# Minibinder mutants against the protocatechuate 4,5-dioxygenase beta chain

The target is the protocatechuate 4,5-dioxygenase beta chain from Pseudomonadota.

Target sequence: MANIVGGYIMPHDPLLFVNPQKKERDHLLAVYSRICDKVRASGATKAIIFGADHYILFGPRCLPQFLIATGELHGPIDRLPGVANAPIASDPDFANYLVKHAHGSGFDVSVARDLGVDHAIGVPAQLALPTDGSVQTVPVYMASGVEPYVRLQRAYEFGQMVRDAVGGMPGDERVVLIGSGGISHWVGTGEMGRINPEFDKKVLDAIVSGDPSTLLSMTDEEIMRDGGNGGMEIRHYLAVMGALPAGRGEVLTYEAWSGGVTGLGFAEILPA

Starting binder: DLYKAILKILIEITEAIVATLKAIINTLIDMKDESKSDADDLVAQAQDKMIKYMKAMYLLYKLEKEYYK

This is the structural model for those sequences.
């Protein structure tokens, strides 16, 4: 039977990548490599990355609530340097299977074919997954940065649907999940540069416990106030948690990094 | 039409920021013999440009949101 063998939480802060010679950030960059090693050791051949983009593909003119990319992938397509835009191994059959299962489960997902992805997908795909073709990737977008936002409960339920879809797959496929983004950061407002370690700890404690109730009880207003508009990306974490019910979480690293204007959290969630 | 003019200017600003950031990073990559004070200054400039880019992209989003309100 196919199963989900692990889930990973990681930031995609582009400020991590502006210094190609930066030795003092090597410990943070090394955490992506640690996750890649764990993915390789898990025997996973498939990955799902939950994220949103940064006003490049989607916005007020066109905002899918949930979207699955089913074609060829490359990225990051950001016009910013730091992580080279390169092919990402895709899995159209798995992506189309997920689309079909989602529709049968009450998620009317939007579909993209070939897609260039921004750093939200591109950073995890290029740094935290093997790039030799051994792991094939399906990006899943949800509305976390532009209103109307996906509800927190609905993001969690999407994760439950993904678990059910994987469990129904023929064969012995091994799947990893990535929740990309966060934690606290205020983007573009007068509060940009602010970080809230107390909010970040609350989020990480929920991940460690495997109990989503603290996060699911938050309102979008509370998240905006306490975690910033960037904190809305905890939806991606809730999708991972929904797919790994009662999961055993561990914080790999946390750093409130003022130079990157973000509370950077890396975590692993293992099946119960 | 005023929205379109402002949008065009803001897009041009983001493209200029990206071009400057790429030039700084290419200079950092090409520094074979480390000059720590020069590299630190260039890194600070790259960080500043990245933050300005993020602010500009948020403004594009806000402008577009207001236009379609």

All structures and binding outcomes here are computational estimates, and none has been measured.

1. L21F+Y61F. Binder Leu21, in the first helix, rests on target Pro81, and binder Tyr61, in the second, lies against target Tyr55, Pro60 and Val146. Introducing the pair is predicted to lower binding sharply. The mutant cannot be placed reliably on the target, so there are no contacts to show whether the added bulk at 21, the missing hydroxyl at 61 or both are responsible. The starting binder remains the working design.

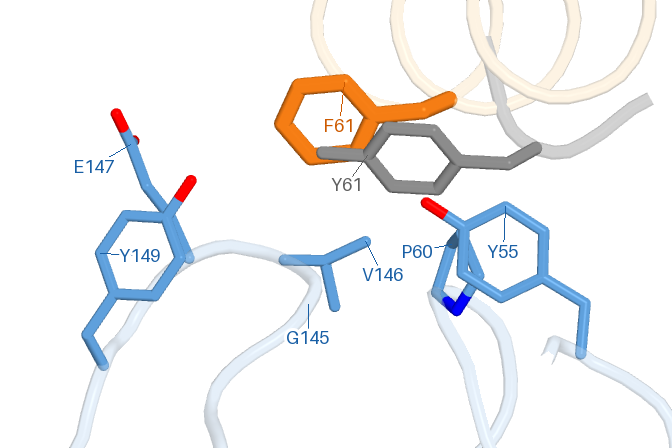
Y61F is shown near target Tyr55, Pro60 and Val146, with the old side chain gray, the new one orange and target residues blue. These views use one predicted model apiece and draw its polar contacts as dashes; the text counts only contacts that most of the models share.

2. M57Y. Binder Met57, in the second helix, touches target Tyr55. Binding-wise, the mutant is computed to be about unchanged. The new tyrosine meets target His54 and Tyr55 and hydrogen-bonds to the latter's backbone. The binder also shifts, and its first helix gives up contacts with target Arg79 and Pro81 for others with Arg61 and Asp78, so gains and losses may cancel. Met57 stays.

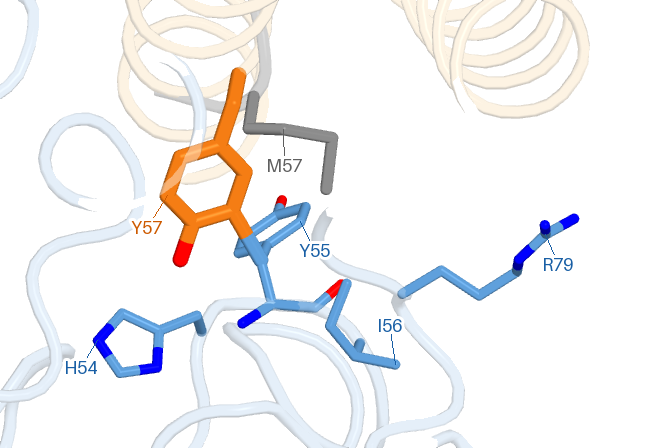
M57Y is shown with target His54, Tyr55, Ile56 and Arg79.

3. Q47Y. Binder Gln47, in the second helix, sits against target Leu15. According to the prediction, Q47Y makes the binder better at holding the target. Tyr47 spreads across target Leu15, Val18, Asn19, Pro20 and Gly259, with a hydrogen bond to the Gly259 backbone. A broad ring with a polar tip probably suits this largely nonpolar patch better than a flexible amide. The binder shifts too, and its Asp30 replaces its Glu15 as the salt-bridge partner of target Arg79. This mutant becomes the working design.

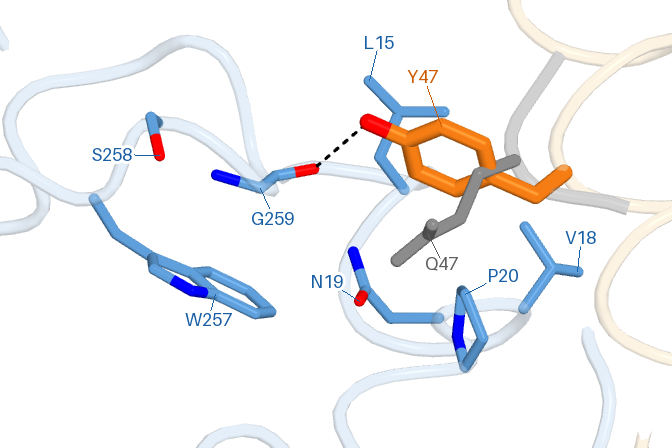
Q47Y is shown among target Leu15, Val18, Asn19, Pro20 and Gly259.

4. I29F+Y61H. Binder Ile29, late in the first helix, contacts target Arg79 and Pro81, while binder Tyr61 still touches target Tyr55, Pro60 and Val146. Introducing these mutations is expected to lower binding. Phe29 adds a contact with target Val18, and His61 no longer reaches target Val146. Crowding at 29 or a more polar ring at 61 could be the cost, but the effects cannot be separated. Neither mutation is kept.

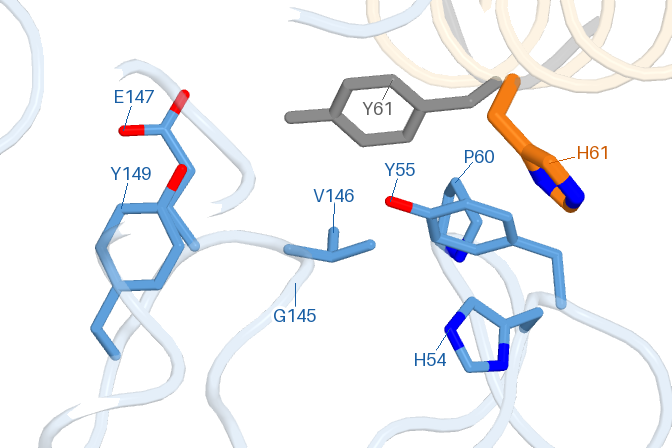
Y61H is shown beside target Tyr55, Pro60 and Val146.

5. V43R. Binder Val43, early in the second helix, touches target loop residues Asn19 and Pro20. In terms of predicted binding, the mutant is impaired. Arg43 keeps those neighbors and extends to target Val18 and Arg25, while binder Tyr47 loses touch with target Pro20. Repulsion between the nearby arginines may outweigh the extra packing. The working design is unchanged.

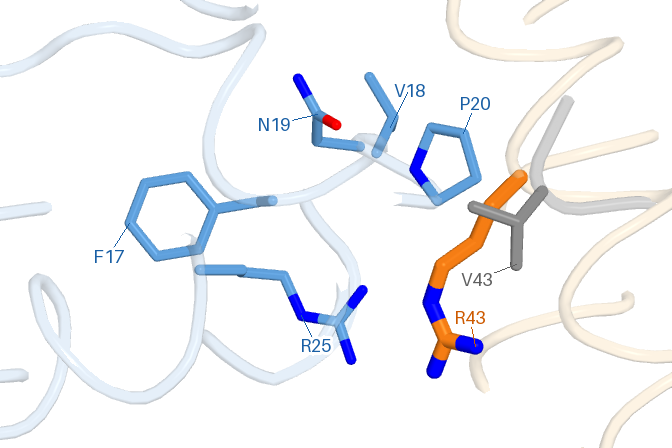
V43R is shown with target Val18, Asn19, Pro20 and Arg25.

6. K32I+V43R. Binder Lys32, in the loop between the helices, has no lasting target contact, and binder Val43 touches target Asn19 and Pro20. According to the prediction, the pair makes the binder better at holding the target. Ile32 settles on target Pro81. Arg43 is still near target Arg25 but now hydrogen-bonds to the backbone of target Phe17. Since V43R alone does worse on the same parent, the gain points to K32I, plausibly through nonpolar packing on the proline ring. K32I is not tested alone, so whether Arg43 helps alongside it is unknown. Both mutations join Q47Y in the working design.

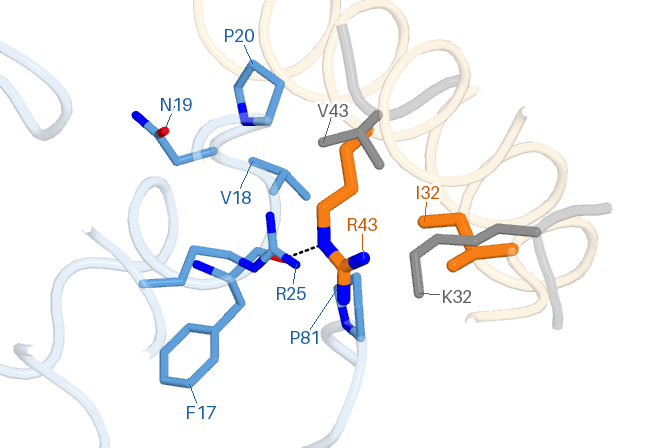
K32I+V43R is shown with target Phe17, Pro20, Arg25 and Pro81.

7. D1S. Asp1, at the binder's amino terminus, makes no consistent contact with the target. Introducing D1S is predicted to leave binding essentially intact. Ser1 finds no partner either, which is probably why removing the charge matters little. The mutation is not carried forward.

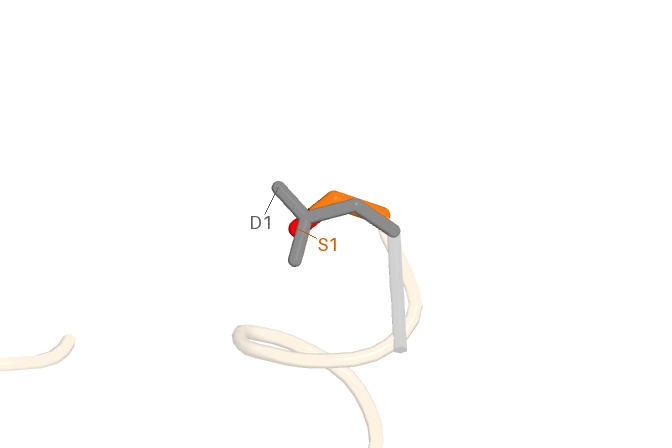
D1S is shown, with no target residue near enough to draw.

8. M54Y. Binder Met54, midway along the second helix, lies among target Pro14, Leu15, Val187 and Met192. Modelled binding for this mutant is about the same. Tyr54 keeps target Pro14 and Val187 but loses Leu15 and Met192. New contacts elsewhere, including a hydrogen bond from binder Asp33 to the backbone of target Gly82, may compensate. The working design keeps Met54.

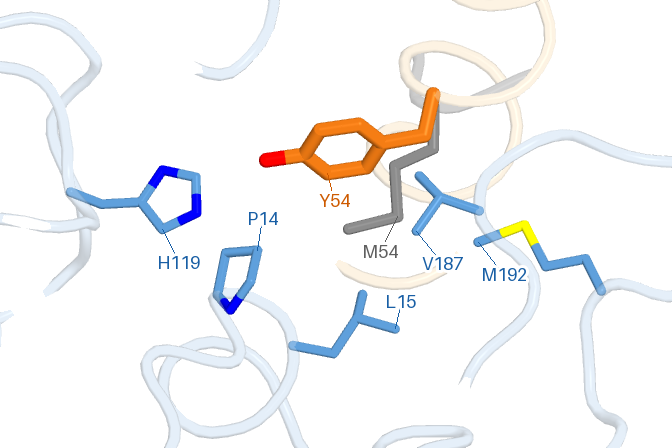
M54Y is shown among target Pro14, Leu15, Val187 and Met192.

9. R43Y+A46F. Binder Arg43 bonds to the target's Phe17 backbone and touches its Val18, Asn19, Pro20 and Arg25. One turn along, binder Ala46 meets target Val18. The prediction has this pair making the binder worse at holding the target. Both rings contact target Val18 and Pro81, but position 43 loses its hydrogen bond and its reach to target Asn19 and Arg25. Those losses, or two bulky rings competing for one surface, could explain the drop, though neither mutation can be singled out. Both are set aside.

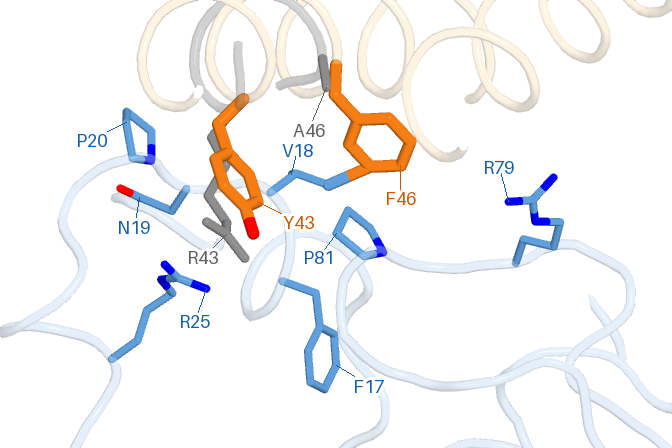
R43Y+A46F is shown with target Phe17, Val18, Pro20, Arg25 and Pro81.

10. D40P+Y47H. Binder Asp40, near the start of the second helix, touches target Pro20 and forms a salt bridge with target Arg25. Binder Tyr47 covers target Leu15, Val18 and Asn19 and bonds to the Gly259 backbone. Introducing both mutations is expected to leave binding roughly intact. Pro40 only grazes target Pro20, and His47 retains just target Leu15 and Val18. The contacts do not explain why losing the salt bridge and hydrogen bond costs so little. Neither mutation is adopted.

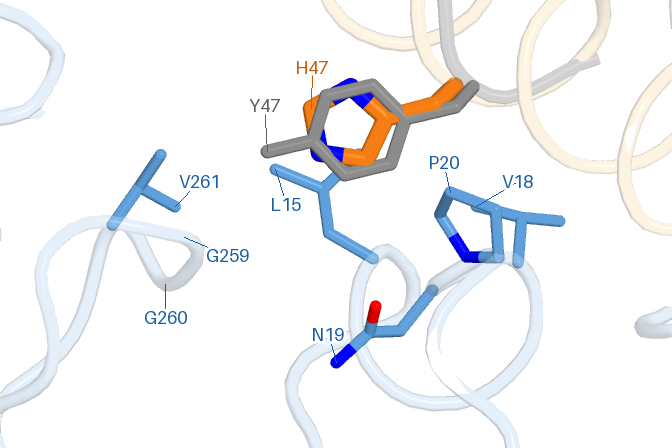
Y47H is shown beside target Leu15, Val18, Asn19 and Gly259.

11. M54Q. Binder Met54 spans target Pro14, Leu15, Val187 and Met192. Binding-wise, the mutant is predicted to be little changed. Gln54 holds only target Val187 and Met192, while binder Ile51 also picks up Met192. Together with M54Y, this suggests that partial coverage of the patch is enough when other contacts adjust. Met54 is retained.

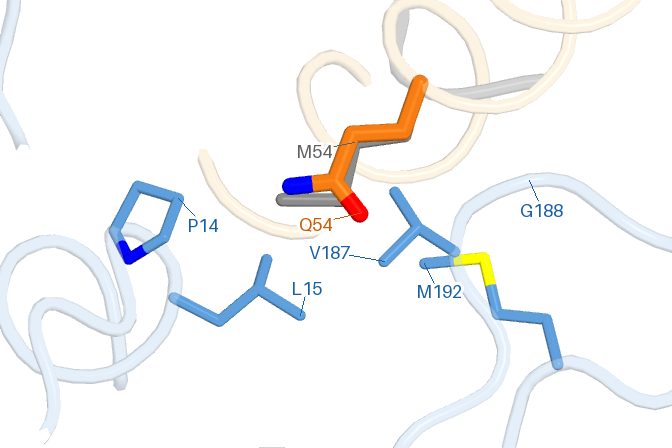
M54Q is shown with target Pro14, Leu15, Val187 and Met192.

12. N26I. Binder Asn26, in the first helix, lies against target Arg79 and hydrogen-bonds to it through its own backbone. According to the prediction, N26I makes the binder no better or worse at holding the target. Ile26 scarcely reaches Arg79, but binder Ile29 now contacts that arginine and may make up the difference. Asn26 stays.

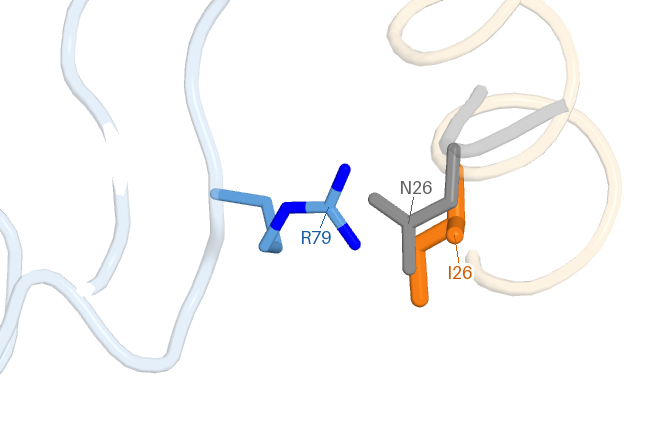
N26I is shown next to target Arg79.

13. Y68F. Binder Tyr68, at the end of the second helix, leans on target Arg61. Introducing Y68F leaves computed binding about where it was. Phe68 keeps that contact and adds target Pro60, suggesting that the ring does the packing and the hydroxyl is dispensable. The working design keeps Tyr68.

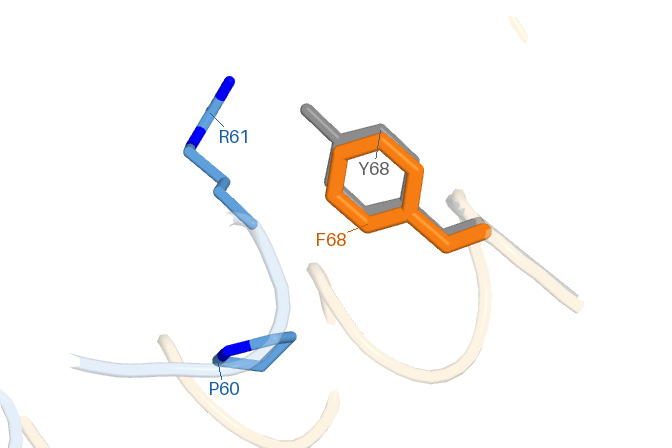
Y68F is shown with target Pro60 and Arg61.

14. Y61V. Binder Tyr61 rests on target Tyr55, Pro60 and Val146. In predicted binding, the mutant is essentially unchanged. Val61 keeps target Tyr55 and Pro60, and binder Lys65 now touches target Pro60 and Val146, perhaps covering for the missing ring. This hints that the phenylalanines at 21 and 29 contribute to the losses in mutants 1 and 4, although those mutants have different parents and different residues at 61. Y61V is not kept.

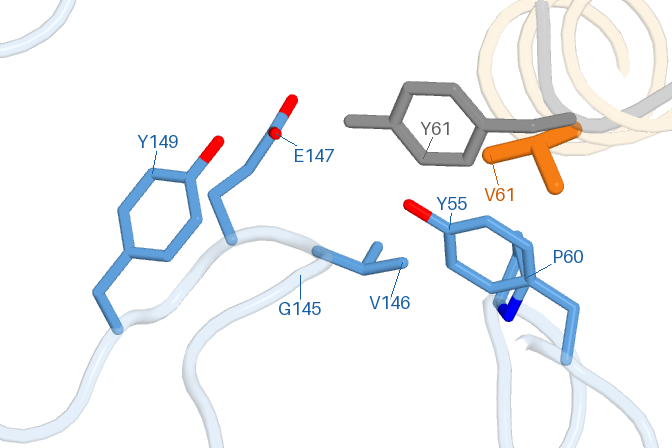
Y61V is shown near target Tyr55, Pro60 and Val146.

The best design overall is mutant 6, which carries K32I+V43R+Q47Y. It is predicted to bind far better than the starting binder, and its interface is modelled with confidence.

Final binder: DLYKAILKILIEITEAIVATLKAIINTLIDMIDESKSDADDLRAQAYDKMIKYMKAMYLLYKLEKEYYK

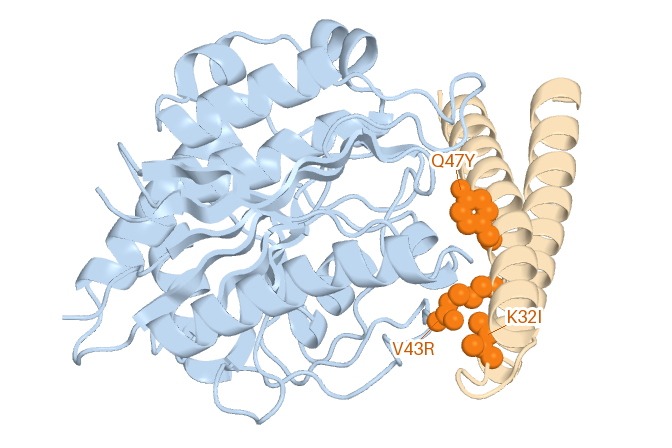
The whole final complex is shown with the target pale blue, the binder pale orange and the side chains changed by K32I+V43R+Q47Y as orange spheres.

The predictions favor a binder whose second helix covers the target's nonpolar Pro14, Leu15 and Val18 and continues along the neighboring loops. The clearest preferences are tyrosine at binder position 47, which combines broad packing with a bond to the target's Gly259 backbone, and nonpolar isoleucine at 32, against target Pro81. Histidine at 47 is tolerated in combination with proline at 40. Arginine at 43 is supported only alongside Ile32.

Binder Met50, Ile51 and Tyr58 supply further packing, and binder Glu15, Asp30 and Glu64 pair with target arginines, though none of these is varied. There is latitude at binder positions 26 (asparagine or isoleucine), 54 (methionine, tyrosine or glutamine), 57 (methionine or tyrosine), 61 (tyrosine or valine) and 68 (tyrosine or phenylalanine). The predictions argue against placing arginine near target Arg25 as a lone change, and against the ring-adding pairs R43Y+A46F, I29F+Y61H and, most strongly, L21F+Y61F.